The site on this target, a universally conserved protein from the TACK group of archaea, posed a problem of mixed chemistry. Nonpolar side chains lay among charges of both signs, and a loop presented backbone groups available for hydrogen bonding. A binder had to cover the nonpolar surface without leaving polar groups buried and unpaired. All structures and binding outcomes described here were predicted by computer, and none was measured.

Target sequence: MEKRLRLPPRIKVLEALSAIADGRVRREGDHYVIVSSDGSRSYTVYLDEAKGLVYSNDNGTVYRGYVGYPIMAVLMMLGLLSFSKELSEGLRGIPWRELNEKYKNYSMVMDIIRRRIGEDKWPLYEKFIDEVLGELRKLNLRLMDKK

Starting binder, a nanobody: QVQLQESGGGLVMTGGSLRLSCAVSGRTSSLFAMAWFRQAPGKEREFVSGMILDTDFPYSADSVKDRFTISRDKTKNTVYLQMNSLKPEDTAVYYCAAVEPGGTVRRGAPSSYDYWGQGTQVTVSS

Predicted complex (target, then binder):
Amino acid sequence: MEKRLRLPPRIKVLEALSAIADGRVRREGDHYVIVSSDGSRSYTVYLDEAKGLVYSNDNGTVYRGYVGYPIMAVLMMLGLLSFSKELSEGLRGIPWRELNEKYKNYSMVMDIIRRRIGEDKWPLYEKFIDEVLGELRKLNLRLMDKK
Amino acid sequence: QVQLQESGGGLVMTGGSLRLSCAVSGRTSSLFAMAWFRQAPGKEREFVSGMILDTDFPYSADSVKDRFTISRDKTKNTVYLQMNSLKPEDTAVYYCAAVEPGGTVRRGAPSSYDYWGQGTQVTVSS
């Protein structure tokens, strides 16, 4: 009945870390709110941890059927996905919406982020991305059938 | 460099309450996440409750989420576990654990925690 969410594009793991580092994630009662990098949008996440069901209204989750970055940010905050404070600090203040709209190409935006982080630290981010994607695969999250 | 000391364990009747404390000493400004784990005889250490210290996101395992609450006193560098409606199955040694900012933390991976206390025994009798 509930649809399985696919693994996200790699860059979305970095967007999730960035959301946490920027302080854009908050709990509101029985759900979570995540504000976009430019403040123009907010996303709502519901989680049923015991059943592995999740809801989010971000475009990746709604229209592309993958685990969007708002979901991952919540899971990291709750310890259900790996989180690294040190790596998240390297991703403060990135204008994700502006970059994604300007370039419309995840590889190009990833190259910009890689150059910002630098050759010496970038392998740590790639290892972290691989780790999180492996954890997501095991969680086998399904889309919650609700509003 | 960091030391964790649990206290507040003991013997309690079914339905009773206890509050565990975890005092943090040493280089306390370097910690970013803390959690409570427990281990019953013959079982693996399991996650109970945790939080990222600079956020308002305390969370507990499903098995205890309605009964146990983690909290923090920032002024005393102390983390608490409030345990209510205790059951015999809650009998275990309870451990406080912490992660430094350079670490990667996940509740399902006890090895991701850098520092551990010695543990405090909680025994729930019928």

Residues were numbered sequentially along each chain, without an antibody numbering scheme. Each step made one or more swaps in the binder and was compared with the parent sequence, meaning the best design up to that point.

The first step was R106K, in CDR3. R106 lay against target L80, L81 and S82 and formed a salt bridge with target E135. The predicted consequence was much poorer binding, and the swap was dropped. The variant could not be placed reliably on the target. Lysine kept the charge, so the broad, flat guanidinium group of arginine may have mattered in this setting.

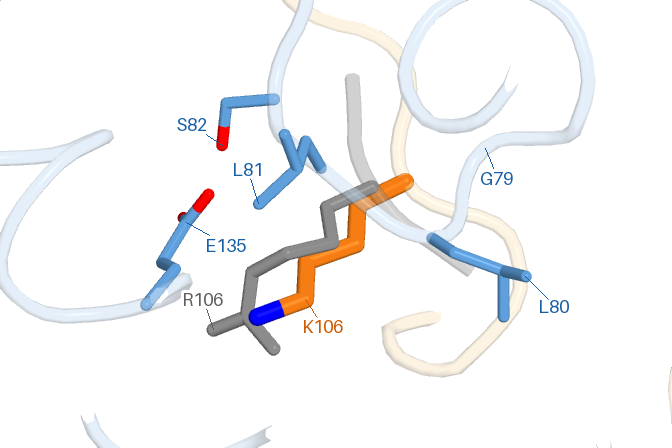
R106K near target L80, L81, S82 and E135, with the old side chain gray, the new one orange and target residues blue, as in all close-ups. Dashes in these pictures mark polar contacts in a single prediction; only those that persist from model to model count as bonds in the text.

The next step, V105L/R107V, also lay in CDR3. V105 made a backbone-to-backbone hydrogen bond with target F83. R107 formed a salt bridge with target E49, hydrogen-bonded to the backbone of target L78 and G79, and rested on G79 and L80. The pair amounted to a large downgrade in predicted binding and was discarded. No dependable complex emerged. Valine could not reproduce the polar contacts of the arginine side chain, although V105L may also have contributed.

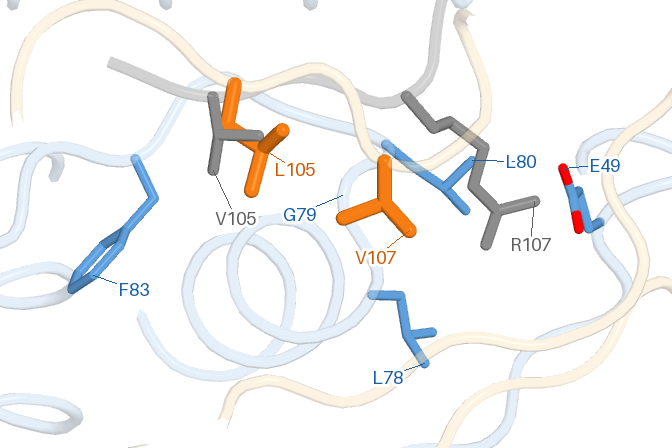
V105L/R107V beside target E49, L78, G79, L80 and F83.

F57W enlarged a CDR2 ring that sat against target R26, R27, Y32 and M77. The swap weakened predicted binding and was not kept. Tryptophan retained those neighbours and also reached target L78, so the contacts did not explain the loss.

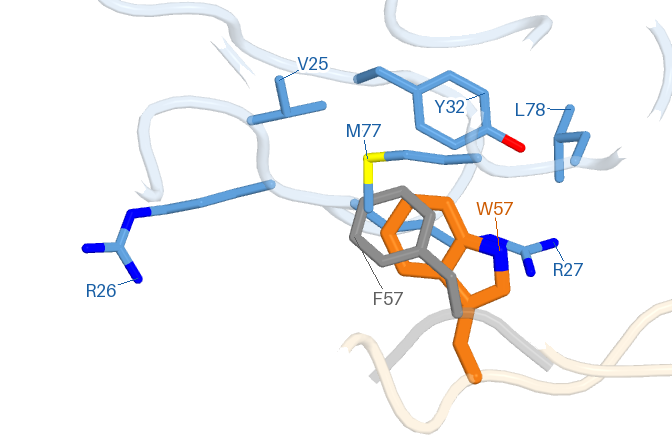
F57W among target R26, R27, Y32, M77 and L78.

G103L/V105R replaced a glycine that only grazed target F83, S84 and K85, along with the valine bonded to the F83 backbone. The pair probably impaired binding severely, judging by the prediction, and was rejected. Its position on the target was uncertain. Added bulk may have disturbed the close approach of the two backbones, but neither swap was tested alone.

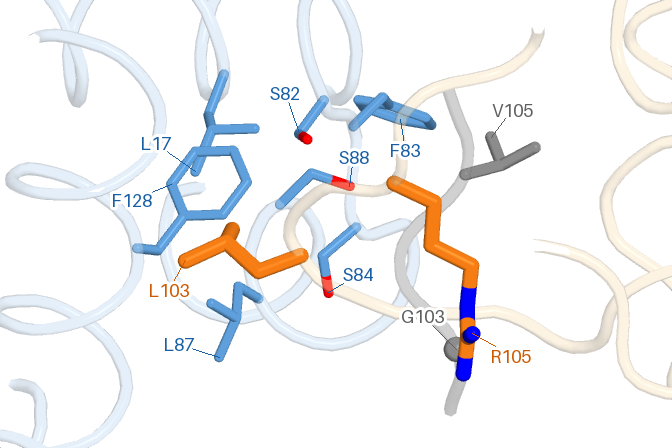
G103L/V105R laid onto the parent's pose, near target S82, F83 and S84.

F32L/R106K changed the CDR1 phenylalanine that touched target F83 and K85, and the arginine paired with target E135. According to the prediction, this made the binder worse at holding the target, and the parent sequence stayed. L32 touched only target K85, while K106 lay against target L80, L81 and E135 without a salt bridge. The loss was smaller than with R106K alone, suggesting that F32L partly offset it.

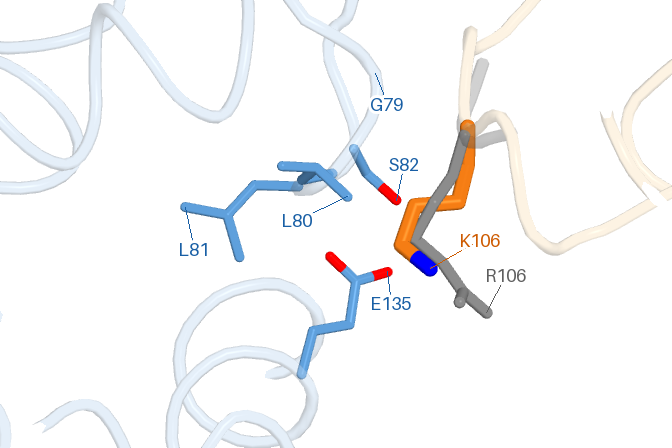
The R106K swap of this pair, beside target L80, L81 and E135.

F57N put a small amide in place of the ring that contacted target R26, R27, Y32 and M77. The modelled variant engaged the target far less strongly than the parent sequence did and was set aside. N57 touched only target M77 and hydrogen-bonded to its backbone. Binder T55 lost contact with M77, and binder P58 lost its backbone hydrogen bond to target R27. The new polar contact apparently could not replace the nonpolar surface that had steadied CDR2.

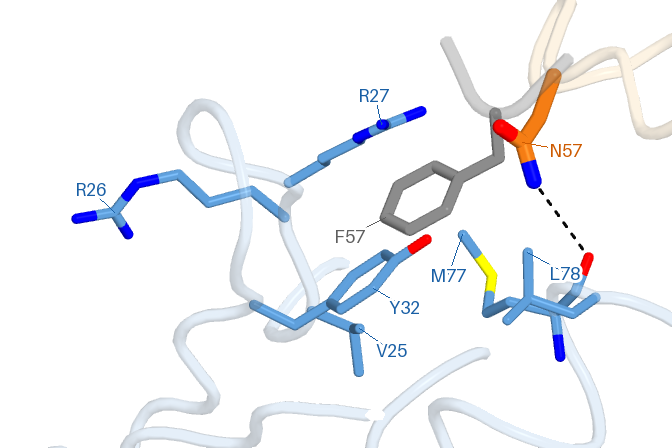
F57N near target R26, R27, Y32 and M77.

T104M lengthened a CDR3 side chain that rested on target S82. Predicted binding worsened sharply, and threonine was retained. No trustworthy arrangement of the two chains was found. A short, branched residue may have suited the space or the loop shape better than flexible methionine.

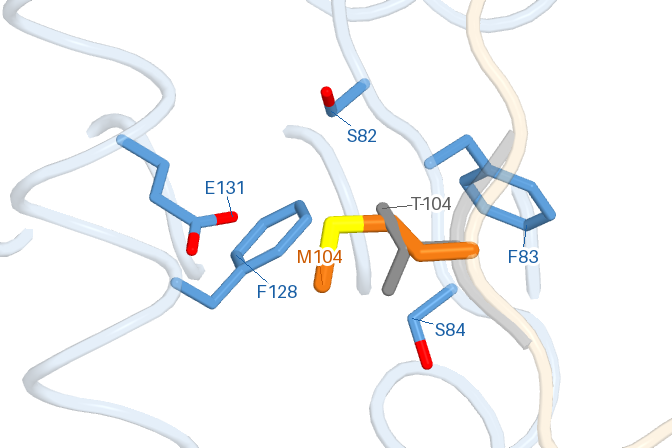
T104M beside target S82, F83, F128 and E131.

F57I/R106Y replaced both the ring over target R26, R27, Y32 and M77 and the arginine that bridged to target E135. The pair was roughly neutral for predicted binding and did not displace the parent sequence. I57 kept target R27 and M77, and Y106 lay along target L80, L81, S82 and E135. Binder V105 gained packing against target F83, while binder R107 lost its hydrogen bond to target L78. The E135 salt bridge was thus dispensable in this combination, perhaps because tyrosine covered the same surface, though the two swaps may have offset each other.

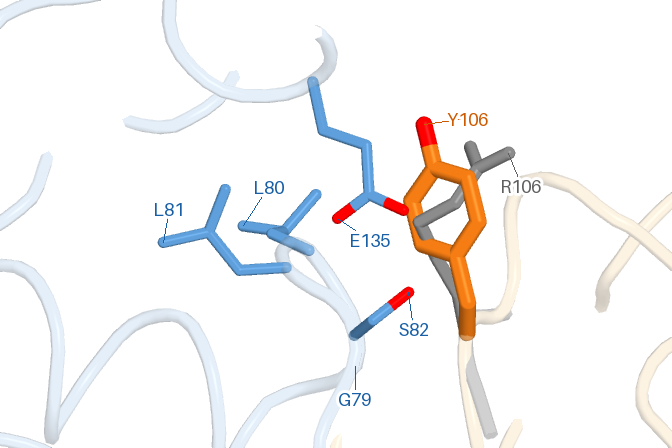
The R106Y swap of this pair, against target L80, L81, S82 and E135.

P58V/R106K altered the CDR2 proline whose backbone hydrogen-bonded to target R27, together with the arginine next to target L80, L81, S82 and E135. The pair greatly weakened computed binding and was dropped. No reliable complex was obtained. R106K alone had fared similarly, so the step revealed little about P58V.

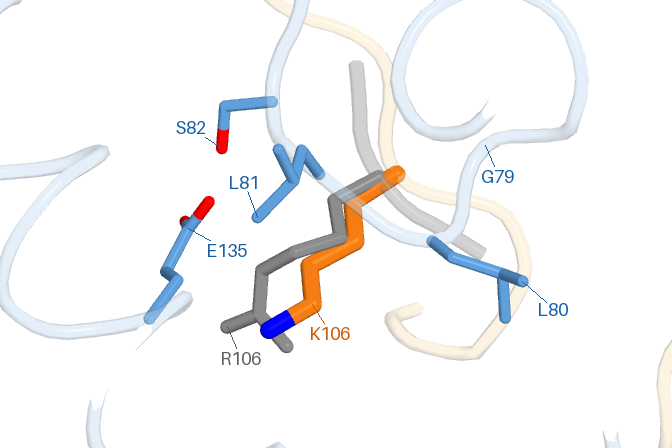
The R106K swap of this pair, near target L80, L81, S82 and E135.

F57L/Y59H changed two CDR2 aromatics, F57 against target R26, R27, Y32 and M77, and Y59 against target M77, L78 and G79. In the model, the pair probably impaired binding a great deal, and it was not adopted. The binding geometry remained unresolved. Shrinking both residues may have uncovered the nonpolar patch around target M77 and L78. Since isoleucine had been tolerated at position 57 in another pair, loss of that ring was not a sufficient explanation.

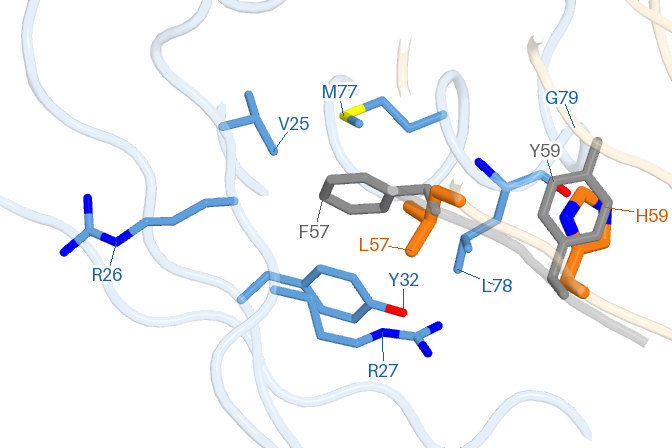
F57L/Y59H near target R27, Y32, M77, L78 and G79.

R106W placed an indole where arginine had contacted target L80, L81, S82 and E135. According to the prediction, the binder became far worse at holding the target, so the swap was discarded. The variant had no dependable placement. Given the earlier result with tyrosine, the width of tryptophan was a more plausible cause than the lost charge alone.

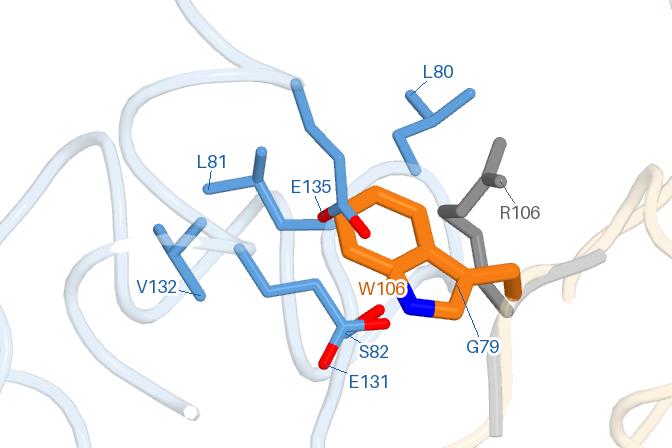
R106W laid onto the parent's pose, near target L80, L81, S82 and E135.

F57K introduced a positive charge at the position facing target R26, R27, Y32 and M77. The variant was predicted to engage the target much less strongly than the parent sequence did and was rejected. Its contacts could not be assigned with confidence. Lysine probably suited neither the nearby target arginines nor the nonpolar surface of M77.

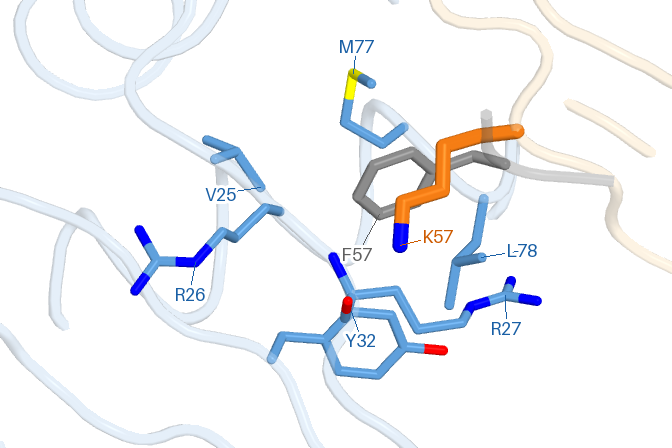
F57K laid onto the parent's pose, near target R26, R27, Y32 and M77.

F32L was then tested alone, replacing the ring that touched target F83 and K85. Predicted binding improved, and the variant became the parent sequence. L32 touched the same target residues, so the contacts did not account for the gain. A smaller nonpolar side chain may simply have fitted more easily.

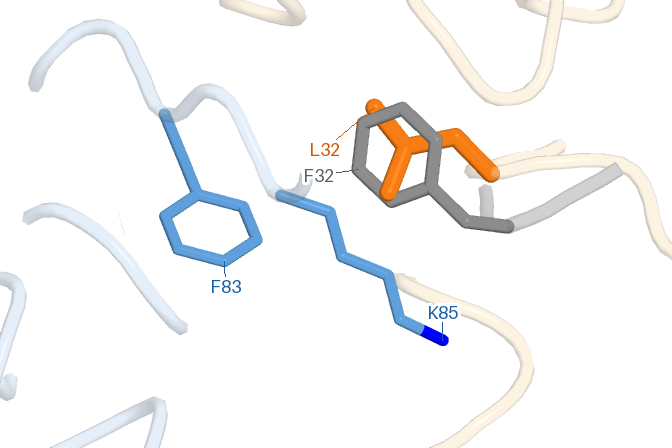
F32L beside target F83 and K85.

D54N removed the charge from a CDR2 aspartate that formed a salt bridge with target K85. This was a large downgrade in modelled binding, and aspartate was kept. N54 made only marginal contact with K85. Binder L32, Y59 and R106 lost contact with target F83, G79 and L80, respectively, although binder D62 came to touch target E49. Because asparagine is nearly the same size as aspartate, the result pointed to the charge pair as an anchor for the wider interface.

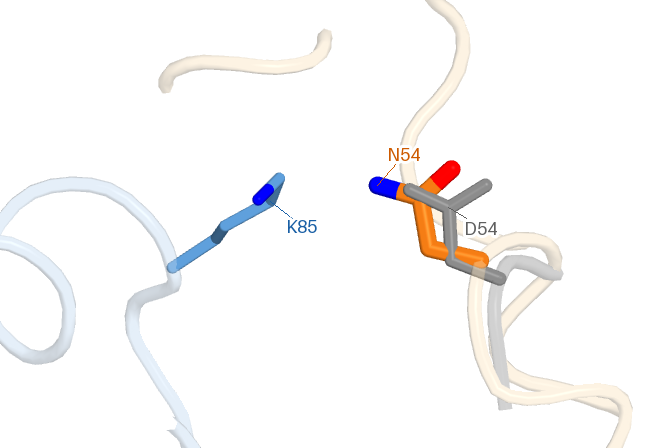
D54N next to target K85.

I52E/Y59H replaced an isoleucine resting on target M77 and F83 and a tyrosine that now touched target L78 and G79. The pair strongly weakened predicted binding and was not carried forward. No reliable bound arrangement resulted. Burying a carboxylate against nonpolar residues would be costly, but Y59H had also appeared in an earlier unfavorable pair and could have been responsible.

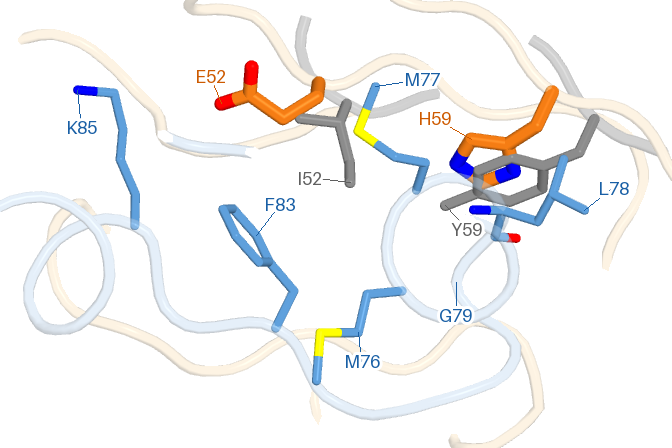
I52E/Y59H near target M77, L78, G79 and F83.

R107L/G108R changed adjacent CDR3 positions. R107 bridged to target E49 and engaged target L78, G79 and L80, whereas G108 had no consistent contact. The prediction indicated that the pair probably improved binding, and it joined F32L in the parent sequence. R108 took over the E49 salt bridge, the hydrogen bond to the L78 backbone and the packing against G79 and L80, while L107 only brushed target M76, M77 and G79.

Elsewhere, binder G103 gained a backbone hydrogen bond to target S84, and binder P101 and D62 gained contact with target K85 and E49, respectively. Binder I52, T55 and Y59 drew away from target F83, M77 and G79, respectively. Moving the arginine along by one position may have let CDR3 settle more favorably, although the separate effects of the swaps were unknown.

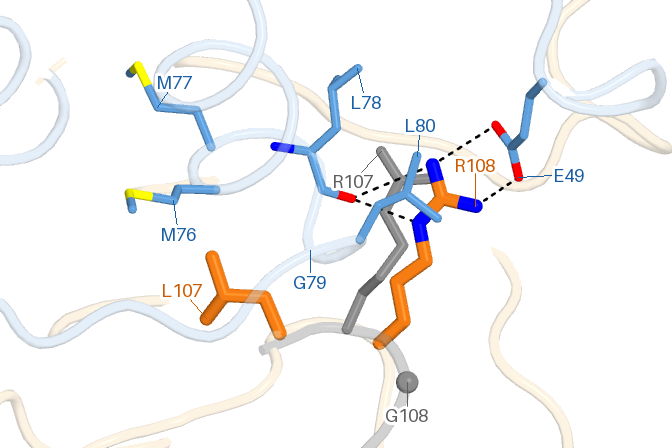
R107L/G108R near target E49, M77, L78, G79 and L80, with the old binder laid onto the new pose.

R106K was retested in this background, where R106 touched target L81 and S82 and bridged to target E135. According to the prediction, the binder was about as good at holding the target as before, and the parent sequence stayed. K106 lay against target L80 and L81 with no salt bridge, and binder G103 lost its hydrogen bond to target S84. The contrast with the first step suggested that the rearranged interface depended less on this arginine.

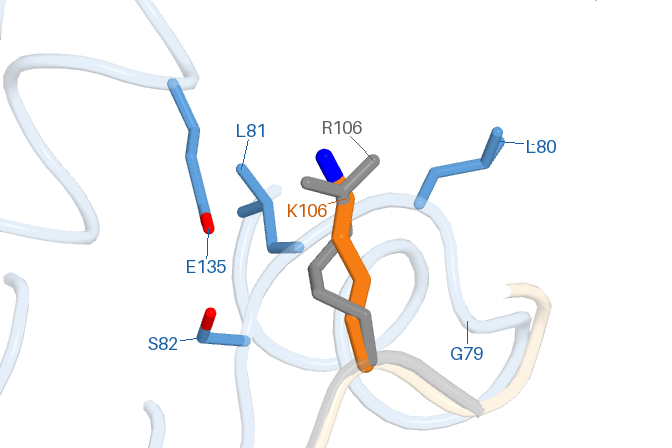
R106K beside target L80, L81, S82 and E135.

D54Y/R108L replaced the partner of target K85 and the arginine that engaged target E49, L78, G79 and L80. The modelled variant engaged the target less strongly than the parent sequence did and was dropped. Y54 lay against target I20, F83 and K85, while L108 only skimmed target G79 and L80. Binder I52 shifted from target M77 to F83, binder T55 gained packing and a hydrogen bond with M77, and binder L32 and Y59 lost target K85 and L78, respectively. The new contacts apparently did not repay the loss of both salt bridges, though the cost could not be divided between the swaps.

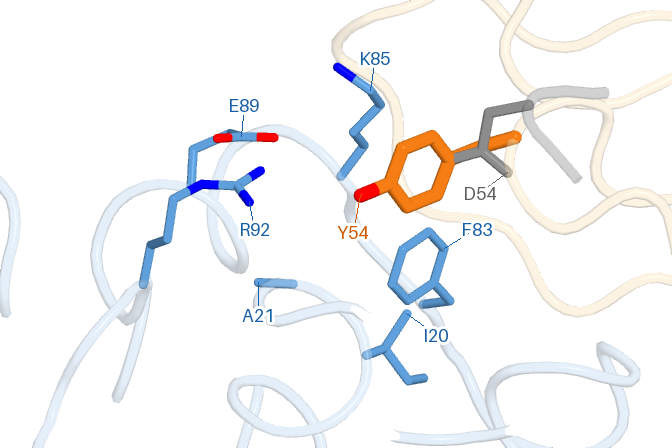
The D54Y swap of this pair near target I20, F83 and K85, with the old binder laid onto the new pose.

The best design overall carried F32L/R107L/G108R. Its interface was modelled with confidence, and its predicted binding was far better than that of the starting nanobody.

Final sequence: QVQLQESGGGLVMTGGSLRLSCAVSGRTSSLLAMAWFRQAPGKEREFVSGMILDTDFPYSADSVKDRFTISRDKTKNTVYLQMNSLKPEDTAVYYCAAVEPGGTVRLRAPSSYDYWGQGTQVTVSS

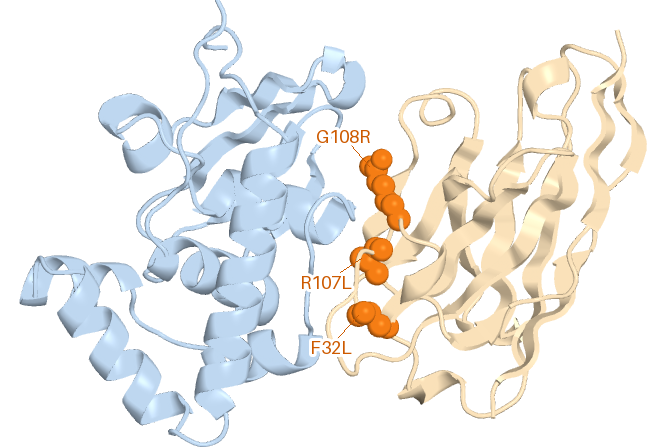
The whole final complex, with the target pale blue, the binder pale orange and the side chains changed from the start shown as orange spheres.

The predictions favored a binder that answered the charges on either side of the target loop running from G79 to S84. Target K85 called for an acidic residue at binder position 54. Target E49 and the L78 backbone were served by an arginine, best placed at position 108 with leucine at 107. Between these anchors, binder G103 and V105 hydrogen-bonded to target S84 and F83 through their backbones, with the short T104 resting on target S82 and F128. Arginine at 106 paired with target E135, although the need for it depended on the rest of the sequence.

Around target Y32, M77 and L78, the predictions favored the largely nonpolar cover provided by binder I52, F57 and Y59, and beside target K85 they preferred leucine to phenylalanine at position 32. They disfavored asparagine or lysine at 57, tryptophan at 57 or 106, and neutralizing D54. Every variant that enlarged a residue from 103 to 105 also fared poorly, though only T104M was tested alone.